User: Which surface of the bacterial ElaA protein does this 67-residue minibinder cover?

Target: MAWKIKAFNELTTTELYRILQLRCQVFIVEQECPYLDIDYLDIDANHLFLEEDDEIIAYCRLLDPGVTFQEASIGRVLVREDHRKKGLSHQMMLKAIAFHFDQKDYPSITLSGQTYLLEFYKGLGFEVVGSPYLEDNIEHIDLQLNRK

Starting binder: DDEYFMKGLFRGVGYSLEYRMRKPGYTRDDAIDYLRMVAADFEMSDEEYDELREYADEVLDELEAQR

In silico complex, binder last:
């Protein structure tokens, strides 16, 4: 298994296809939530993913400050169903945080998380900012982590 | 990227420990189990794990002193 972080222009066409297929499978098909997941923000993003046997099994999108929030952000956090409950999400988030804080030297991270994952994000040091809201009929809340 | 990763990883572990140690019933032994999980997940060498433990012990000592 190998973790990779690549800018959009560094992705192979196969890597991009696999990322988008997996996002579609999890966020649209599995969640039964029709929405336009491909939102053009991918083009200016860094993509963090775990690859095993030419398959992508975990993924998140790393956004610079000023794209979706004033702060840097992490979105599209997923682990493929057959690899869940193995700590991959926590491992991935540690890597994403290290990228933003230590490689990019950004001072804080804000993300929109589904409320059922609140304790997961709090376990990484994120704190709630604001109140719950609906996004695509799923309850979300904003969370922020400031570099200490 | 590798020269910055361990620094960032330790920082992230510190954040997690701050949260975990506030939970009722979470002990230092639980924190050590968490550190071993992190070390296994990132395939740390014994030397890397020793560095993680040294960092984490300082964080835990500080958190316990604040109680």
């Amino acid at each position: 298994m190998a973790w990779k972080i690549k800018a959009f222009n560094e992705l192979t066409t196969t890597e991009l296809y696999r990322i988008l297929q997996l996002r579609c499978q999890v966020f649209i098909v599995e969640q039964e939530c029709p929405y336009l997941d491909i939102d053009y923000l991918d083009i200016d993003a860094n993509h963090l993913f775990l690859e095993e046997d030419d398959e992508i099994i975990a993924y998140c999108r790393l956004l610079d400050p000023g794209v979706t929030f004033q702060e840097a952000s992490i979105g599209r956090v997923l682990v493929r169903e057959d690899h869940r409950k193995k700590g991959l999400s926590h491992q991935m988030m540690l890597k994403a945080i290290a990228f933003h804080f230590d490689q990019k030297d950004y001072p804080s991270i804000t993300l929109s998380g589904q409320t059922y994952l609140l304790e997961f994000y709090k376990g990484l040091g994120f704190e709630v900012v604001g109140s719950p809201y609906l996004e695509d009929n799923i309850e979300h809340i904003d969370l922020q982590l400031n570099r200490k | 990227d590798d020269e910055y990763f361990m620094k960032g990883l330790f920082r992230g572990v510190g954040y997690s420990l701050e949260y975990r140690m506030r939970k009722p019933g979470y002990t230092r032994d639980d924190a050590i189990d968490y550190l071993r999980m992190v070390a296994a997940d990132f395939e740390m060498s014994d030397e890397e794990y020793d560095e993680l433990r040294e960092y984490a012990d300082e964080v835990l000592d500080e958190l316990e002193a604040q109680r």

Model: It covers a mostly helical face, running from target His90 past Leu94 to Asp102 and across to Glu119, Lys122 and Gly123, together with the chain's end from Leu145 to Lys148. The binder's first helix supplies most of the contacts, and its second meets the His90 end. All structures and binding effects here are computed predictions, not measurements.

User: Judge the binder mutant Gly8→Pro/Tyr15→Val: does binding drop?

Model: Yes, predicted binding drops sharply. In the first helix, Gly8 grazes target Ala98 and Asp102, while Tyr15 lies against target Phe101, Leu145 and Lys148 and hydrogen-bonds to the Lys148 backbone. The mutant has no reliable placement. Proline may distort the helix and valine may fall short, but their effects cannot be separated.

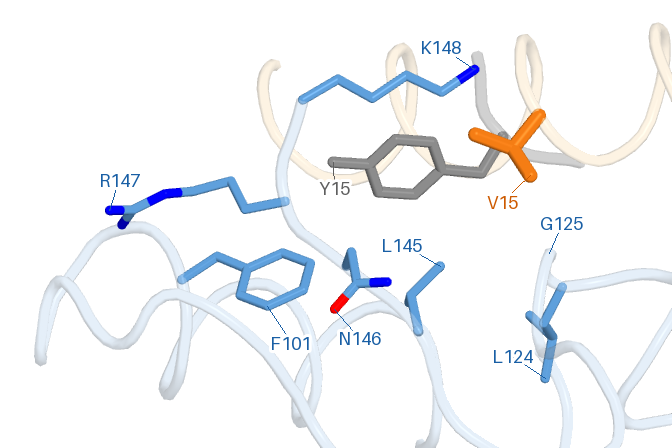
Tyr15→Val near target Phe101, Leu145 and Lys148, with the old side chain gray, the new one orange and target residues blue. Only one of the repeated predictions is pictured each time, with dashes for its possible hydrogen bonds; a bond that most other predictions lack is treated as absent in the text.

User: Does Asp1→Ala/Gly12→Ser make this a better binder?

Model: No, a worse one is predicted. Asp1, in a loop, has no lasting target contact, and Gly12, in the first helix, just brushes target Leu94. The mutant's docking is uncertain. A hydroxyl may be unwelcome beside that leucine, though neither swap is tested alone.

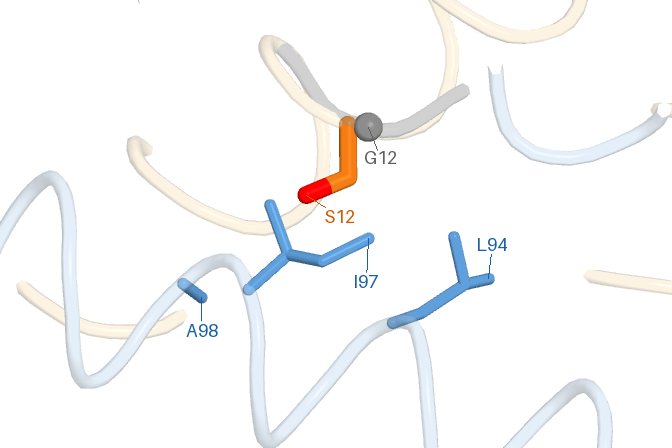
Gly12→Ser beside target Leu94, Ile97 and Ala98.

User: Is Phe42→Ala an upgrade?

Model: No, a large predicted downgrade. From the second helix, Phe42 rests on target Gln91 and Leu94. With alanine, no convincing complex emerges, probably because a methyl group cannot cover the surface that the ring buries.

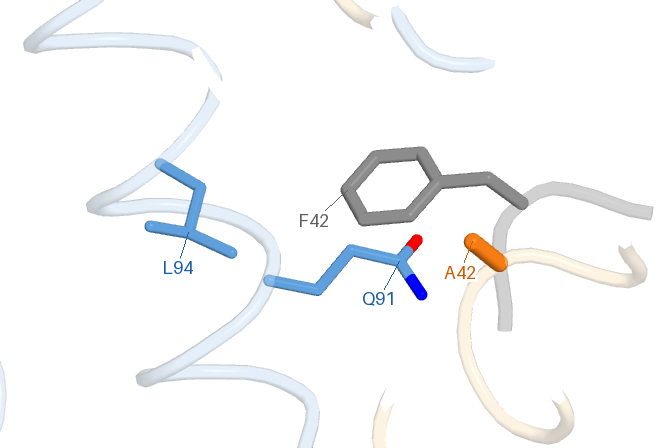
Phe42→Ala with target Gln91 and Leu94.

User: Identify the impact of Tyr15→Leu on binding strength.

Model: Computed binding strength decreases greatly, and the binder finds no dependable position. Leucine is hydrophobic, but it lacks tyrosine's flat ring and hydroxyl. This suggests that greasiness alone is not enough beside target Phe101, Leu145 and Lys148.

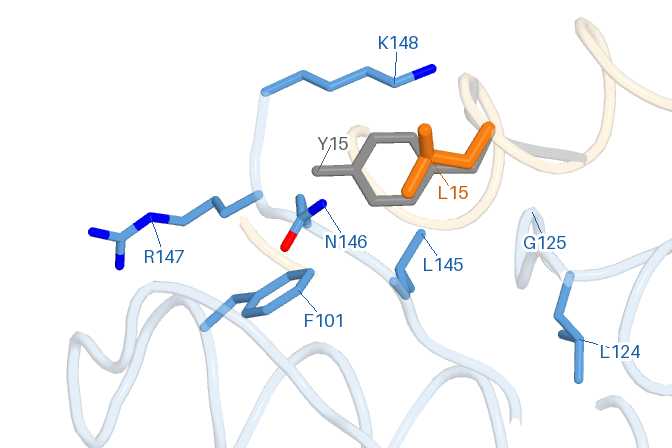
Tyr15→Leu, laid onto the earlier design's pose, near target Phe101, Leu145 and Lys148.

User: Tell me if Phe42→Ser compromises binding.

Model: Yes, modelled binding is badly compromised. As with alanine, the complex is uncertain. Small, polar serine seems a poor substitute for a ring against target Gln91 and Leu94. The starting design remains the running best.

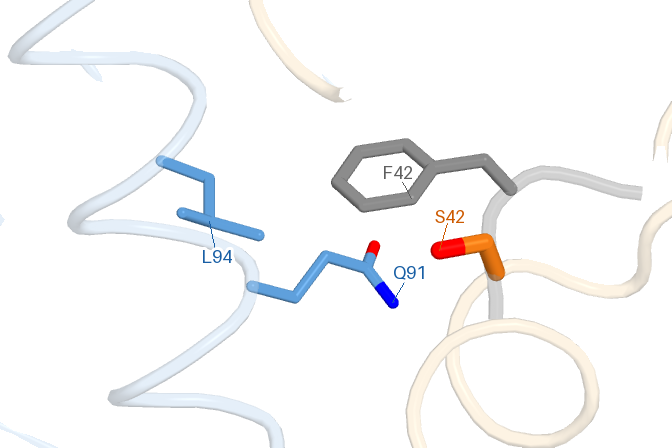
Phe42→Ser beside target Gln91 and Leu94.

User: Judge the Leu9→Ile mutant: does binding drop?

Model: No, predicted binding climbs steeply, and this becomes the running best. Leu9, in the first helix, touches target Leu94; isoleucine keeps that contact and adds target Lys95. Binder Asp41 also gains a backbone hydrogen bond with target Gln91. The two side chains are the same size, so the benefit probably comes from shape, with isoleucine's earlier branch fitting the target helix better.

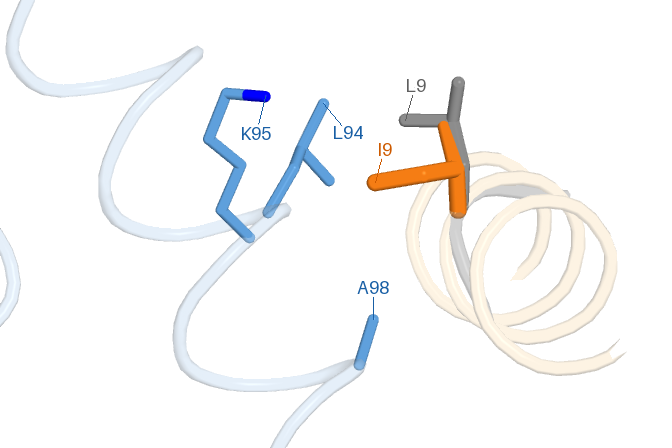
Leu9→Ile with target Leu94, Lys95 and Ala98.

User: Does Tyr19→Glu make it a better binder?

Model: No, a much worse one is expected. Tyr19, in the first helix, hydrogen-bonds to target Glu119 and leans on Lys122 and Gly123. The mutant cannot be placed with confidence. Glutamate removes the ring and would bring negative charge toward target Glu119, and either could hurt.

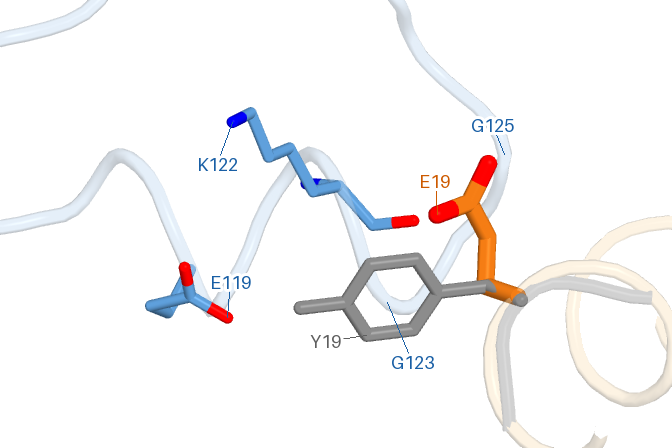
Tyr19→Glu, superimposed on the earlier design's pose, near target Glu119, Lys122 and Gly123.

User: Is Gly8→Ser/Leu52→Met an upgrade?

Model: No, a steep computed downgrade. Serine presses on target Asp102, which glycine only skims. Binder Phe5 loses target Ala98, and binder Arg11 sits close to the likewise positive target Arg147. Position 52, in the third helix, has no steady target contact either way. Added bulk at position 8 may shift the binder, though methionine could also disturb its fold.

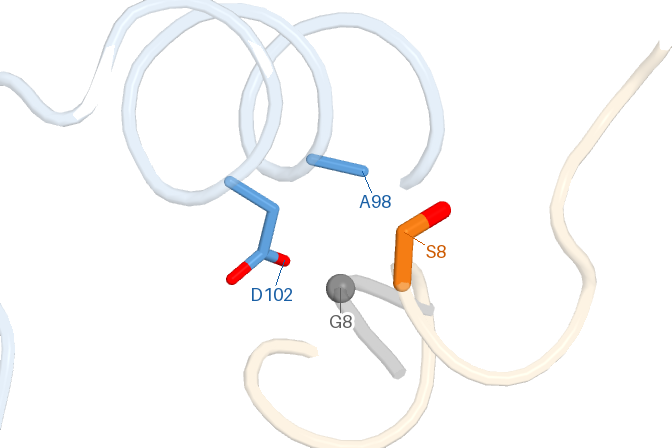
Gly8→Ser beside target Ala98 and Asp102.

User: Identify the impact of Tyr19→Trp.

Model: Predicted binding strength decreases sharply. Tryptophan still lies against target Lys122 and Gly123, but the hydrogen bond to Glu119 disappears. An aromatic ring alone appears insufficient, which points to tyrosine's hydroxyl or its particular fit.

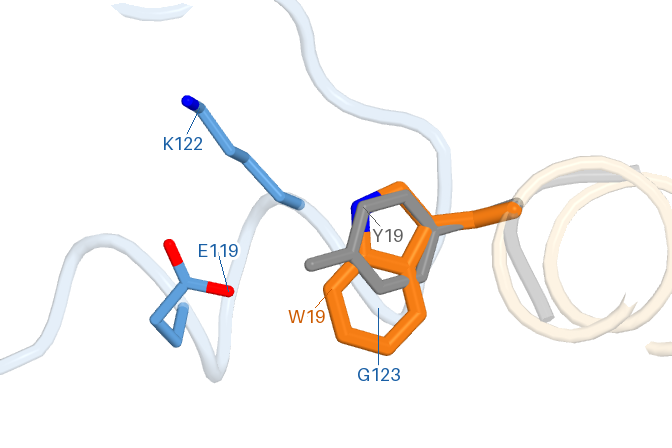
Tyr19→Trp with target Glu119, Lys122 and Gly123.

User: Tell me if Tyr34→Thr compromises binding.

Model: Yes, severely, according to the prediction. Tyr34, in the second helix, both rests against target His90 and hydrogen-bonds to it. The mutant has no clear bound arrangement. Threonine also carries a hydroxyl, but presumably holds it too near the backbone to reach.

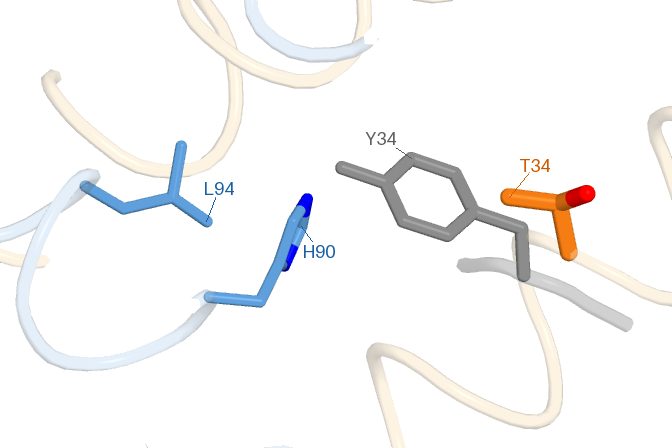
Tyr34→Thr near target His90 and Leu94.

User: Judge the Gly12→Ala mutant: does binding drop?

Model: No, modelled binding climbs, and Ala12 joins Ile9 in the running best. Where glycine hardly reaches target Leu94, alanine nestles against Leu94 and Ile97. Binder Tyr15 gains target Ile97 and binder Val38 gains target Leu94, although binder Arg11 loses its hydrogen bond to the target Lys148 backbone. The methyl probably fills a small hydrophobic gap and steadies the helix, without serine's polar hydroxyl.

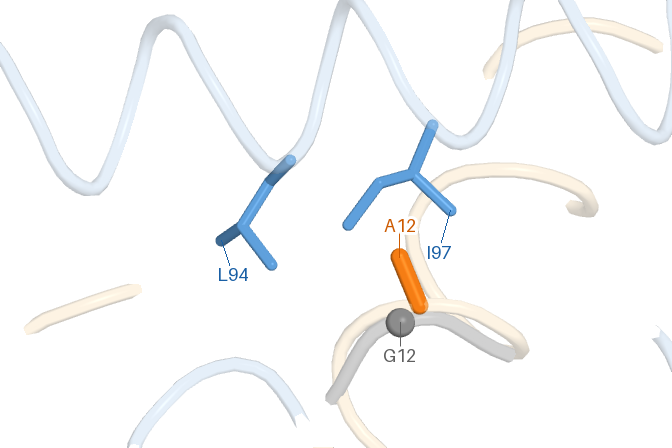
Gly12→Ala beside target Leu94 and Ile97.

User: Does Ile9→Phe/Val13→Thr make it a better binder?

Model: No, the prediction is far worse. In the running best, Ile9 meets target Leu94, Lys95 and Ala98, and Val13, one turn along, also touches Leu94. No trustworthy complex emerges for the mutant. The ring may crowd the site, threonine may add unwanted polarity, or both.

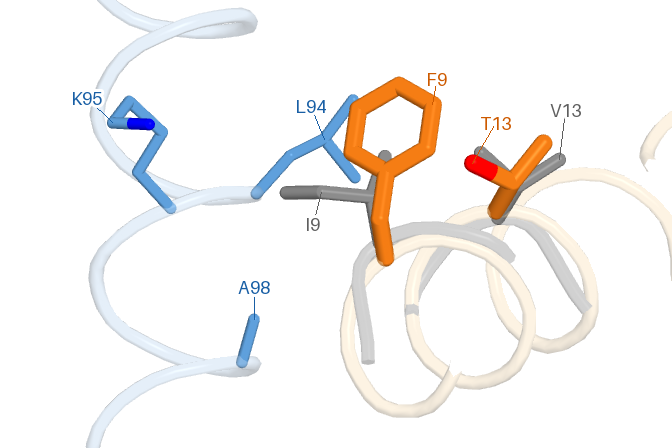
Ile9→Phe/Val13→Thr with target Leu94, Lys95 and Ala98.

User: Is Phe5→Trp/Val38→Leu an upgrade?

Model: No, more of a predicted sidegrade, so neither swap is kept. Binder Phe5, early in the first helix, touches target Lys95; tryptophan extends that to the target's Ile5, Ala98 and Phe99. In the second helix, Val38 sits against target Leu94, whereas leucine only grazes it and His90. A gain and a loss may cancel, or both may matter little.

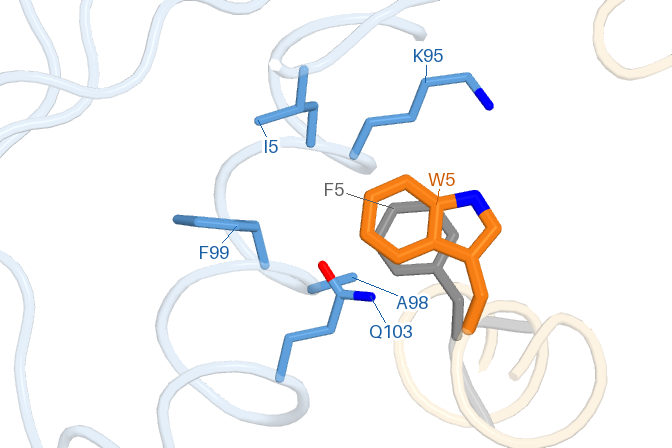
Phe5→Trp among target Ile5, Lys95, Ala98 and Phe99.

User: Identify the impact of Tyr15→Asn.

Model: Expected binding strength decreases greatly. Tyrosine spans target Ile97, Phe101, Leu145 and Lys148, while asparagine keeps only Leu145 and loses the hydrogen bond to the Lys148 backbone. Its amide can form hydrogen bonds, but the side chain is apparently too short to bridge this site.

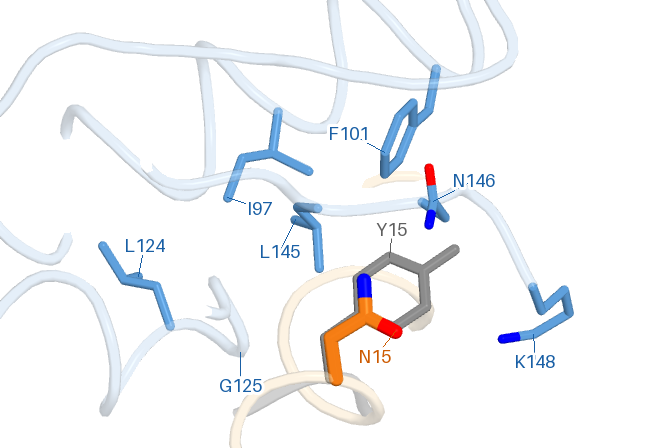
Tyr15→Asn near target Ile97, Phe101, Leu145 and Lys148.

User: Tell me if Ile9→Thr compromises binding.

Model: Yes, computed binding suffers heavily, and the binder's placement becomes uncertain. Threonine branches like isoleucine but is smaller and polar. The patch at target Leu94, Lys95 and Ala98 therefore seems to need nonpolar bulk as well as that shape.

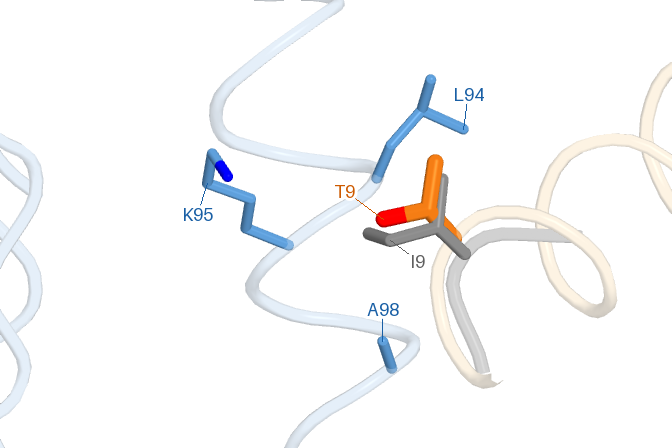
Ile9→Thr beside target Leu94, Lys95 and Ala98.

User: Judge the Tyr4→Asn/Val59→Leu mutant: does binding drop?

Model: No, predicted binding climbs, and both swaps enter the running best. Tyr4, in the first helix, lies on target Asp102 and Gln103 and hydrogen-bonds to the Asp102 backbone; asparagine merely brushes Asp102. Position 59, in the third helix, has no lasting target contact before or after. Binder Arg11 regains its hydrogen bond to the target Lys148 backbone. These contacts do not fully explain the gain, and neither swap can take the credit alone.

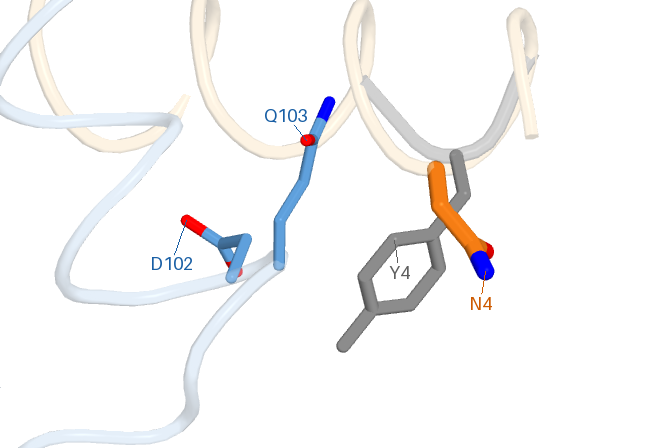
Tyr4→Asn with target Asp102 and Gln103.

User: Does Phe5→Tyr/Phe42→Tyr make it a better binder?

Model: No, a far worse one is predicted. Position 5 trades its packing against target Lys95 and Ala98 for a hydrogen bond to Lys95. Position 42 stays against target Gln91, Leu94 and Lys95 and adds a hydrogen bond to the Gln91 backbone. The new bonds may not repay the lost packing and the cost of taking hydroxyls out of water, but each swap's share is unknown.

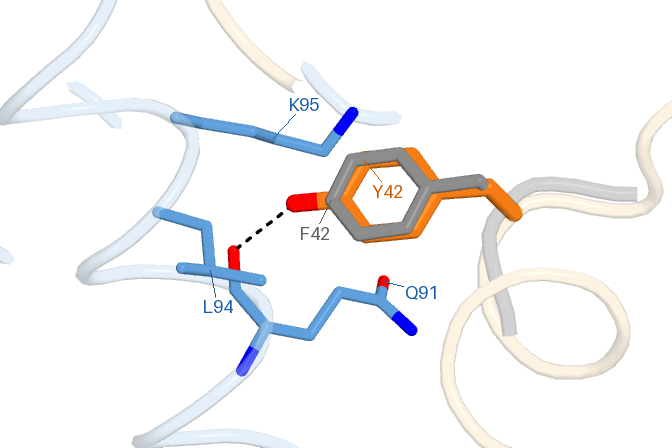
Phe42→Tyr near target Gln91, Leu94 and Lys95.

User: Is Tyr15→Asp an upgrade?

Model: No, a major predicted downgrade, with no reliable docking. Aspartate would put a short, charged group where the ring covers target Ile97, Phe101 and Leu145. Any attraction to target Lys148 seems too little to compensate.

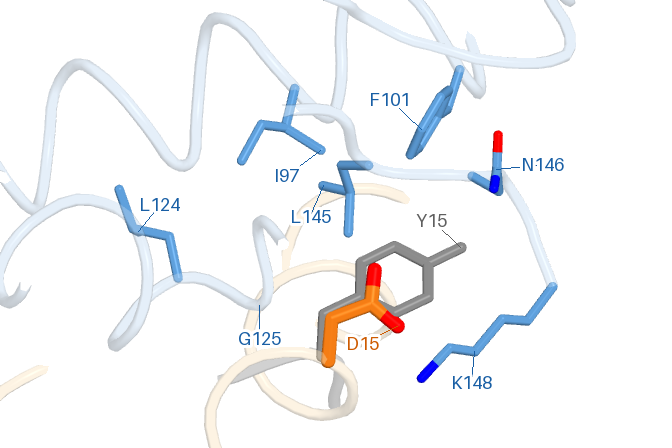
Tyr15→Asp among target Ile97, Phe101, Leu145 and Lys148.

User: Which design comes out best overall?

Model: The one carrying Tyr4→Asn/Leu9→Ile/Gly12→Ala/Val59→Leu, which is predicted to bind far better than the start.

Its sequence: DDENFMKGIFRAVGYSLEYRMRKPGYTRDDAIDYLRMVAADFEMSDEEYDELREYADELLDELEAQR

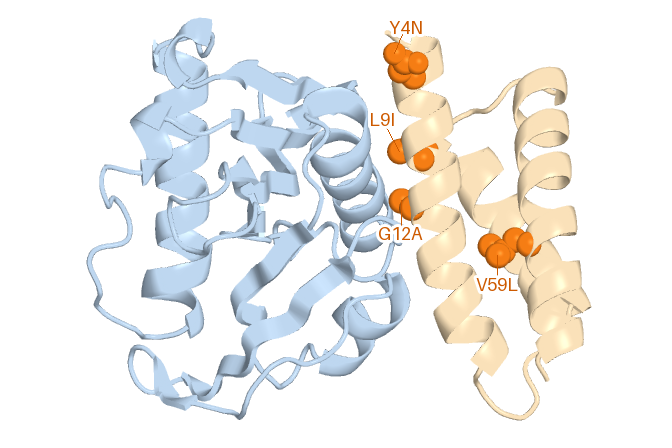
The whole final complex, with the target pale blue, the binder pale orange and the side chains that differ from the start as orange spheres.

User: What does this target want from a binder?

Model: The predictions favor close nonpolar packing around target Leu94, supplied by binder Ile9, Ala12, Val13, Val38 and Phe42, with Phe5 alongside on target Lys95 and Ala98. Single swaps support isoleucine at 9, alanine's methyl at 12 and a large ring at 42. The evidence for positions 5, 13 and 38 is less direct.

They also favor binder tyrosines that combine packing with a hydrogen bond: Tyr15 between target Phe101 and Lys148, Tyr19 at target Glu119, and Tyr34 at target His90. Modelled salt bridges join binder Arg11 to target Asp102 and binder Glu18 to target Lys148, though no swap tests them.

The predictions argue against replacing those tyrosines, shrinking Phe42 or making position 9 polar. On the weaker evidence of paired swaps, they also favor keeping glycine at 8 and avoiding a ring at 9 or added hydroxyls at 5, 12, 13 and 42.